# Editing a minibinder against the toxin YafO

YafO is a bacterial toxin, the target here of a 65-residue, three-helix minibinder.

Target sequence: MSCSVDFNPATFDEFFRPIDLKYPGLSSSIARDFKSYIDSDRLNVPLYFGRDAPYTQPQAALDAHLSHIHIKLPPGAFRQNVAQYYRTCDRNRPNEDAALVYVQGELEEDSYQILAFFCPDAHGSARNPAVMRYLSYLAKEWRDCH

Starting binder: MLTEEEVAELGRYVFKMSAKSGLSSDEESELDKAFEILFEYAKENGMTPFELFNELYSAYQEEEQ

Here is the predicted structure of the unmutated complex.
């Protein structure tokens, strides 16, 4: 019924410290809202959470089970009358293009780790093979122990 | 101490190898060493590794135009 949500210590300062400077308290809000979202079996969708999907490329990300959620940055929100699957960020508006990157535990299915927050240009970050390979490596290491 | 040109060349190598599947054990080791070099360069230049990866990849894509 209650999941655990943690940030990866190797990436938190890089991805969340800058975000917290621009949007005070956002990383804490994300962790809290992500936990509530998962605990509700993804039924309670925060208004700033969009499409929640696995990465299918590169192969390393698919193999490491990396997933992402499209994020609408303050002051924006996704429209409630749009199903979550269709709440996507526009790659042509990079300053509004954000994504939360996470994994679920392999053996501990109620454990989750947040690995990154791509902003700006989340679609561009996901196309960077070096970024994705390194996050996939961290995800695999964490899943090997969870 | 790497020049900007040498860093760009190393970035191109890393992007190409990171996109491949089926790397040999030796190729994985060489790729890991390349990541370590880029991590150190980023630190020396006041950048996070992912800031560096994004800047290098943007330049790489423009060269491909």
């Amino acid at each position: 019924m209650s999941c655990s949500v943690d940030f990866n210590p190797a990436t938190f300062d890089e991805f969340f410290r800058p975000i917290d400077l621009k949007y005070p308290g956002l990383s804490s809000s994300i962790a809290r809202d992500f936990k509530s979202y998962i605990d509700s079996d993804r039924l309670n969708v925060p208004l700033y959470f969009g499409r929640d999907a696995p990465y299918t490329q590169p192969q390393a990300a698919l193999d490491a089970h990396l997933s992402h959620i499209h994020i609408k940055l303050p002051p924006g929100a996704f429209r409630q009358n749009v199903a979550q699957y269709y709440r996507t960020c526009d790659r042509n508006r990079p300053n509004e293009d954000a994504a939360l990157v996470y994994v679920q535990g392999e053996l501990e299915e109620d454990s989750y780790q947040i690995l990154a927050f791509f902003c700006p240009d989340a679609h561009g970050s996901a196309r960077n093979p070096a970024v994705m390979r390194y996050l996939s490596y961290l995800a695999k290491e964490w899943r090997d122990c969870h | 101490m790497l020049t900007e040109e040498e860093v760009a060349e190393l970035g191109r190598y890393v992007f190409k190898m990171s996109a491949k599947s089926g790397l040999s054990s030796d190729e994985e080791s060489e790729l890991d060493k390349a990541f370590e070099i880029l991590f150190e360069y980023a630190k020396e230049n006041g950048m996070t590794p992912f800031e560096l990866f994004n800047e290098l990849y943007s330049a790489y894509q423009e060269e491909e135009q």

The site on YafO was mostly helical, comprising the stretch from Arg127 to Tyr137 together with Thr11, Glu14, Phe15, Pro58 and Gln59. All structures and outcomes below were predicted by computation, and none was tested experimentally.

Each step applied one or more edits to the parent, meaning the best design up to that point. Edits always refer to the binder. The first parent, the starting design, could not be placed reliably on YafO, so its residues had no assignable contacts.

## Helices 2 and 3

Step 1 replaced three phenylalanines through F35E and F39W in helix 2 and F53M in helix 3. The variant ranked lower than the parent. Its placement was also uncertain, and the effects of the three edits could not be separated.

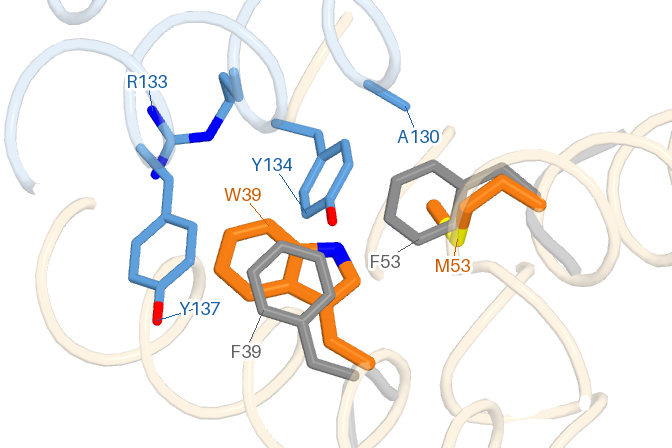
F53M and F39W near target Ala130, Arg133, Tyr134 and Tyr137, with the old binder overlaid on the new pose (old side chains gray, new ones orange, target residues blue). Each close-up shows one of several predicted models, with close polar atoms joined by dashes; some don't hold up in repeat predictions, and the text doesn't count them.

Step 2 combined E28R and L31M in helix 2 with E51M in helix 3, reversing one negative charge and removing another. A lower rank resulted, with no dependable binding geometry to explain it.

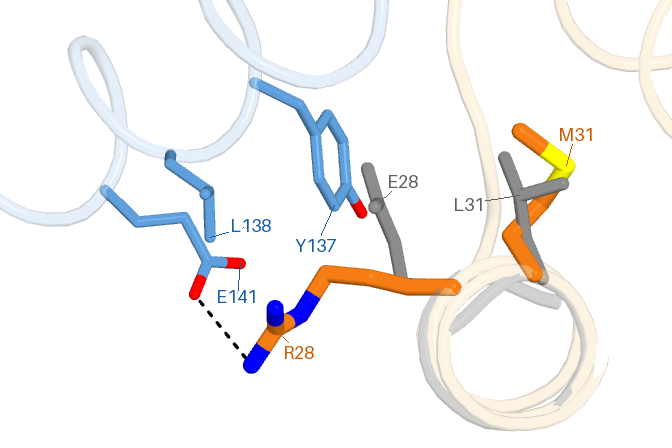
E28R and L31M near target Tyr137, Leu138 and Glu141, with the old binder overlaid on the new pose.

In step 3, F50H put a smaller, more polar ring in place of a helix 3 phenylalanine. This ranked lower. The complex remained ill defined, although a loss of hydrophobic surface may have contributed.

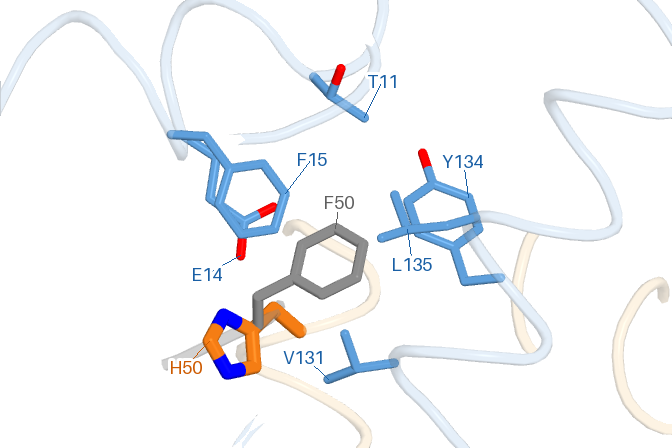
F50H with target Thr11, Glu14, Phe15, Val131, Tyr134 and Leu135.

## Positions across the bundle

Step 4 introduced two tyrosines, A19Y in helix 1 and T48Y in the loop before helix 3, along with L31S in helix 2. The combination fell below the parent and yielded no trustworthy contacts.

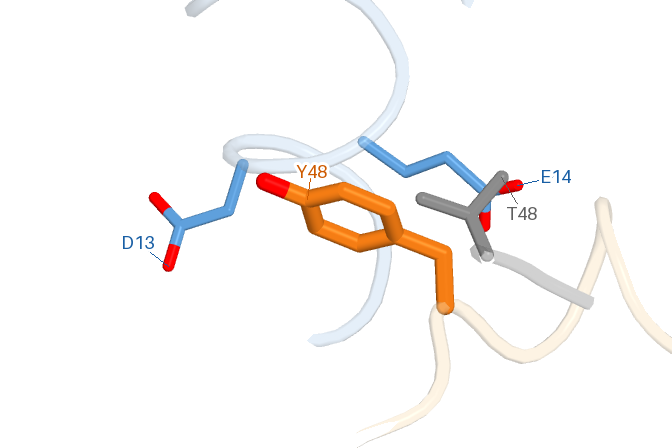
T48Y beside target Asp13 and Glu14.

Step 5 made one edit in each helix: S18E, L31E and N54Q. With two added acids and a longer amide, the design ranked lower. Its position on YafO was unresolved, and no single edit could be blamed.

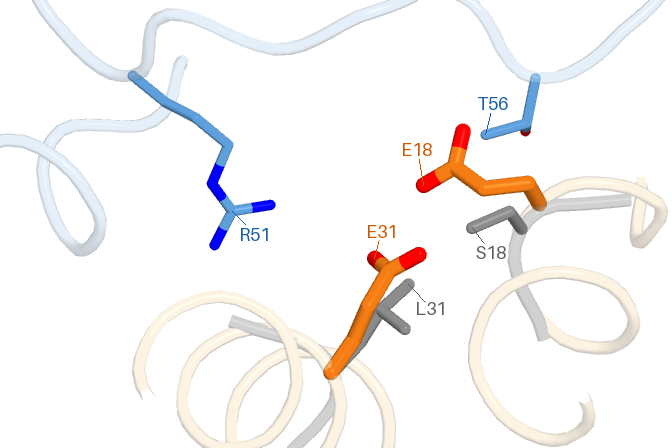
S18E and L31E near target Arg51 and Thr56, with the old binder overlaid on the new pose.

Step 6 enlarged the ring at binder position 50 with F50W. Tryptophan ranked below phenylalanine, as histidine had. The position may have been sensitive to ring size or to a polar ring nitrogen, but there was no reliable structure to confirm this.

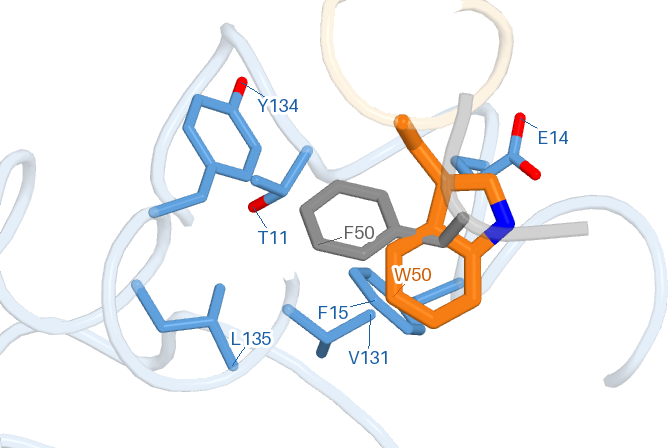
F50W with target Thr11, Glu14, Phe15, Val131, Tyr134 and Leu135.

In step 7, F15Y added a hydroxyl to an aromatic ring in helix 1. The rank was essentially unchanged, and the binder still lacked a defined placement. The edit was not kept.

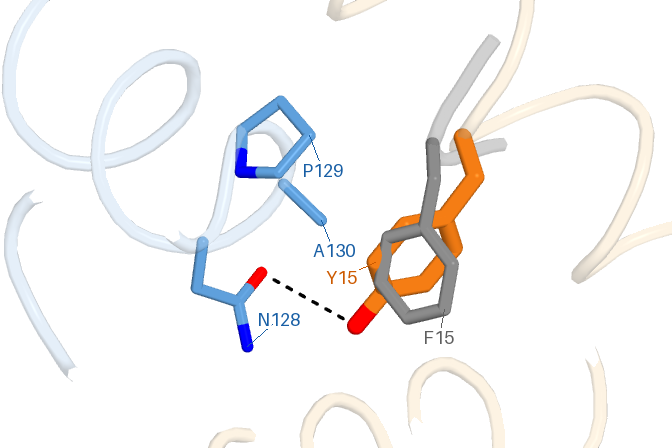
F15Y with target Asn128, Pro129 and Ala130.

Step 8, S18M, exchanged a small polar residue in helix 1 for a long hydrophobic one. It ranked lower. Extra bulk was a possible cause, though no contacts could be established.

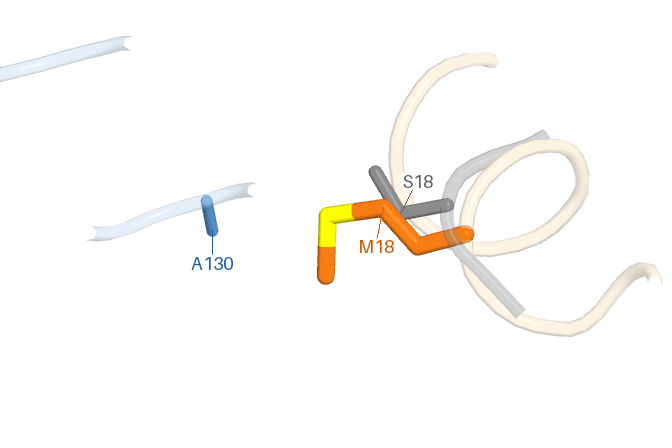
S18M near target Ala130, with the old binder overlaid on the new pose.

Step 9 brought together S18Q in helix 1, E28Q in helix 2 and Y57K in helix 3. The parent ranked higher than this variant, whose uncertain geometry offered no explanation. The starting design therefore remained the parent.

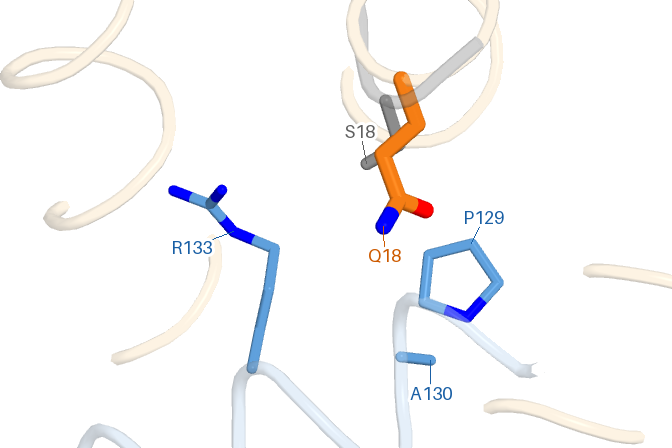
S18Q near target Pro129, Ala130 and Arg133, with the old binder overlaid on the new pose.

## The face of helix 3

In step 10, F53Y extended the ring of binder Phe53 with a hydroxyl. The design ranked lower and did not settle convincingly on the target, so the hydroxyl's role could not be judged.

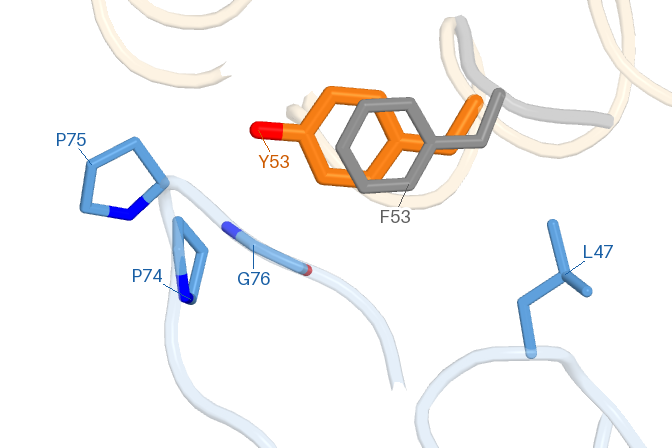
F53Y near target Leu47, Pro74, Pro75 and Gly76, with the old binder overlaid on the new pose.

Step 11, F53L, replaced the same ring with a branched aliphatic side chain. This variant ranked far higher and became the parent. The binder now had a well-defined predicted position, with Leu53 resting against target Ala130 and Val131. These small hydrophobic residues probably suited a compact partner, which let the helices approach more closely than phenylalanine or tyrosine allowed. Methionine had been tried only alongside two other edits, so its own suitability stayed unknown.

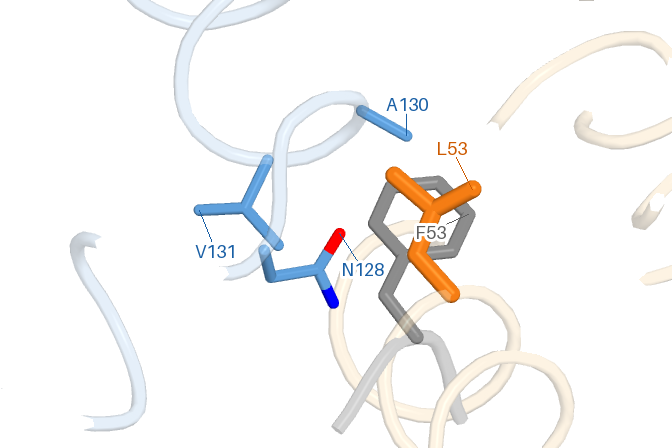
F53L with target Asn128, Ala130 and Val131.

Step 12 made Y57W, one helical turn further on. Binder Tyr57 had lain against target Arg127, Asn128 and Pro129 and formed a hydrogen bond to the Arg127 backbone. The tryptophan variant ranked higher and was carried forward. Trp57 lost the hydrogen bond but stayed in contact with Asn128 and Pro129. Its broader ring may have covered the proline and its neighbor better, outweighing the lost polar interaction.

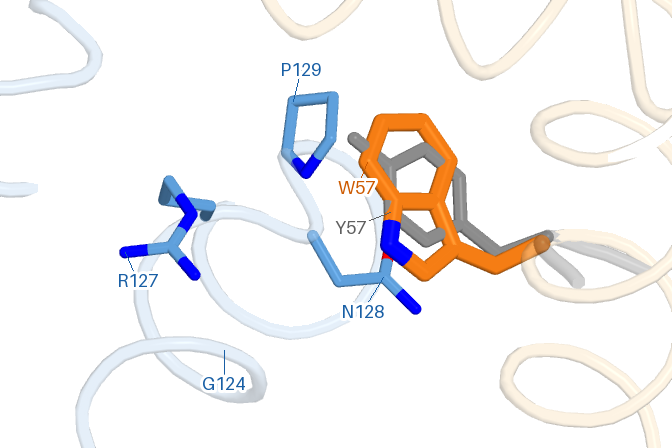
Y57W with target Gly124, Arg127, Asn128 and Pro129.

## Helices 1 and 2 and their connecting loop

In step 13, D32N neutralized a helix 2 aspartate that had formed a salt bridge with target Arg133. The variant ranked about level with the parent and was not adopted. Asn32 lay against target Tyr137 instead, while Arg133 gained hydrogen bonds to the backbone of binder Ser18 and Lys20 and a contact with binder Leu23. Elsewhere, binder Ala19 lost touch with target Pro129, and binder Phe50 with target Thr11. The new partners of Arg133 may have roughly offset these losses.

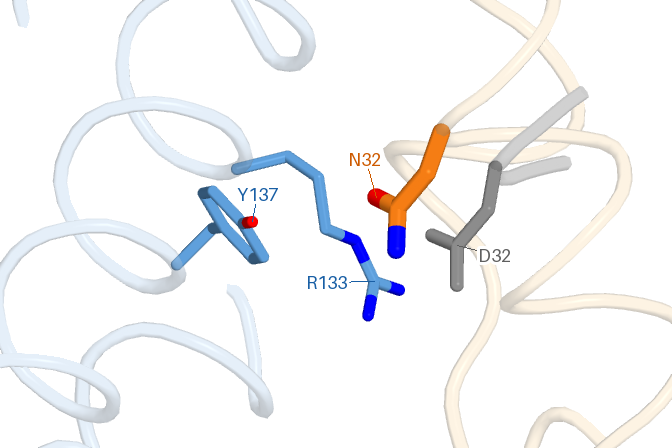
D32N with target Arg133 and Tyr137.

Step 14, F35L, removed a helix 2 ring that had pressed against target Ala130 and Arg133. The rank dropped far below the parent's. Leu35 reached only Arg133, and two other contacts disappeared: binder Ser18 with target Arg133, and binder Ser21 with target Gln59. The ring probably bridged the two target residues and helped seat the neighboring parts of the binder. The same substitution had thus given opposite results at positions 35 and 53, although both faced Ala130.

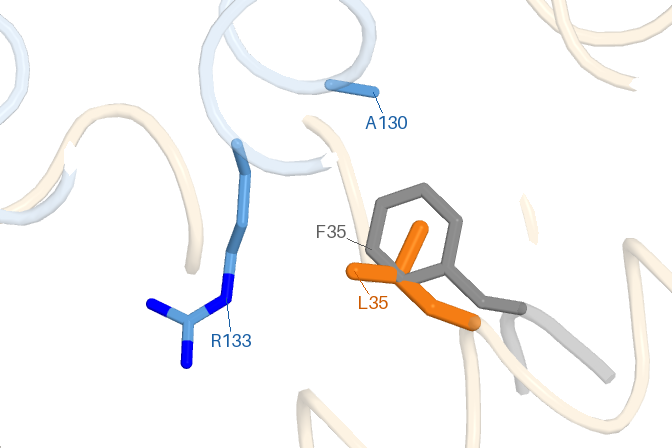
F35L with target Ala130 and Arg133.

In step 15, S18T added a methyl group to binder Ser18, which had sat against target Pro129 and Arg133. The design ranked far lower, and it could no longer be placed with confidence. A branch so near the backbone may have crowded a tight junction. Limited room would also fit the lower ranks with glutamate, methionine and glutamine here, although those were tried in the starting design, and only methionine on its own.

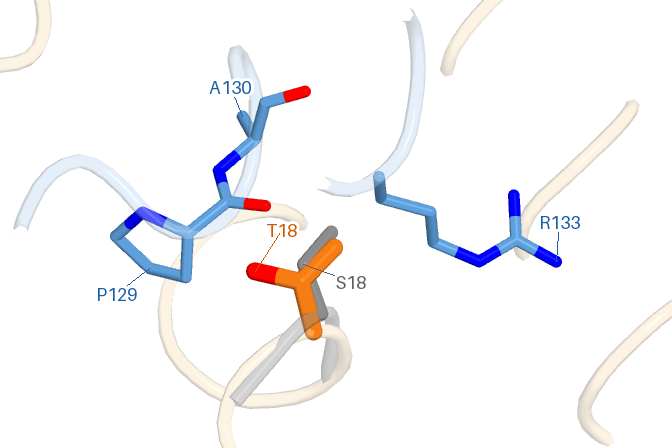
S18T near target Pro129, Ala130 and Arg133, with the variant overlaid on the parent's pose.

Step 16 combined K20A in the loop with E28D and S29A in helix 2. Binder Lys20 had only grazed target Gln59, Glu28 had made marginal contact with target Arg133, and Ser29 had no persistent partner. Together the edits ranked higher, and all three were kept. Asp28 formed a salt bridge with Arg133, while Ala20 still only brushed Gln59 and Ala29 made no lasting contact. The shorter acid may have presented its charge better, and alanine may have stabilized helix 2, but no edit was tested alone.

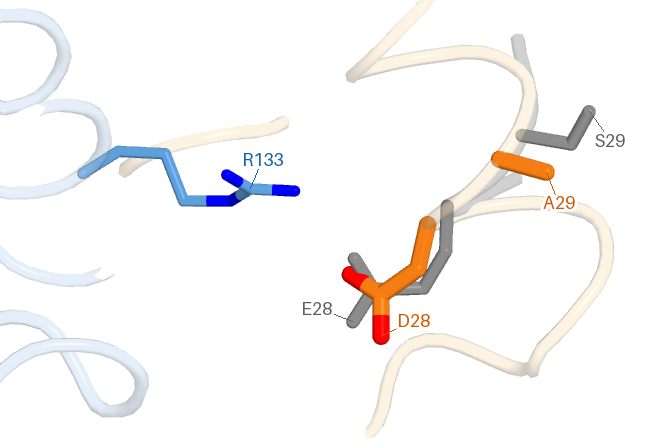
E28D and S29A with target Arg133.

## The complete interface

The step 16 design was the best overall. It carried K20A, E28D, S29A, F53L and Y57W, ranked far higher than the starting design and had a confidently predicted interface.

Final binder: MLTEEEVAELGRYVFKMSAASGLSSDEDAELDKAFEILFEYAKENGMTPFELLNELWSAYQEEEQ

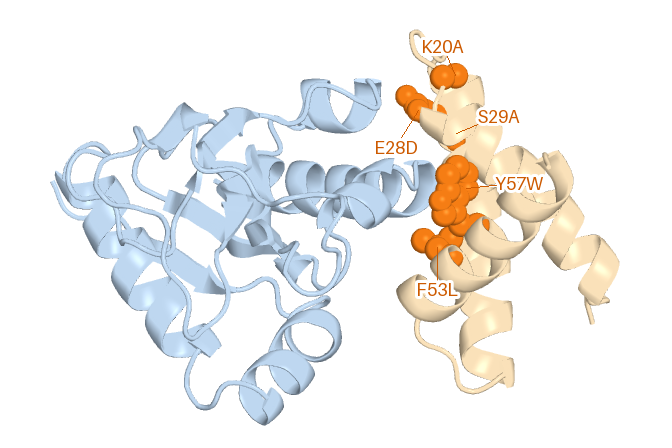
The whole final complex, with YafO pale blue, the binder pale orange and side chains that differ from the start as orange spheres.

The predictions favored close, largely hydrophobic coverage of target residues 127 to 135. Binder position 53 called for a compact leucine against Ala130 and Val131, position 35 for an aromatic ring across Ala130 and Arg133, and position 57 for a broad tryptophan, which in the final model touched Arg127, Asn128 and Pro129. Binder Phe50 lay among target Thr11, Glu14, Phe15, Val131, Tyr134 and Leu135, while binder Phe39 met target Tyr134. Binder Phe15, Ala19 and the small Ser18 surrounded target Pro129.

Polar contacts bordered this core. Target Arg133 paired with binder Asp28 and Asp32 and also touched binder Leu31, although the charge at position 32 had appeared dispensable in an earlier parent. Binder Thr48 and Asn54 formed hydrogen bonds to target Glu14 and Asn128, respectively, but neither was edited in isolation.

The predictions argued most strongly against an aromatic ring at binder position 53, a leucine at position 35 and added bulk at position 18. Histidine and tryptophan at position 50 were also disfavored, on the weaker evidence of designs without a reliable placement.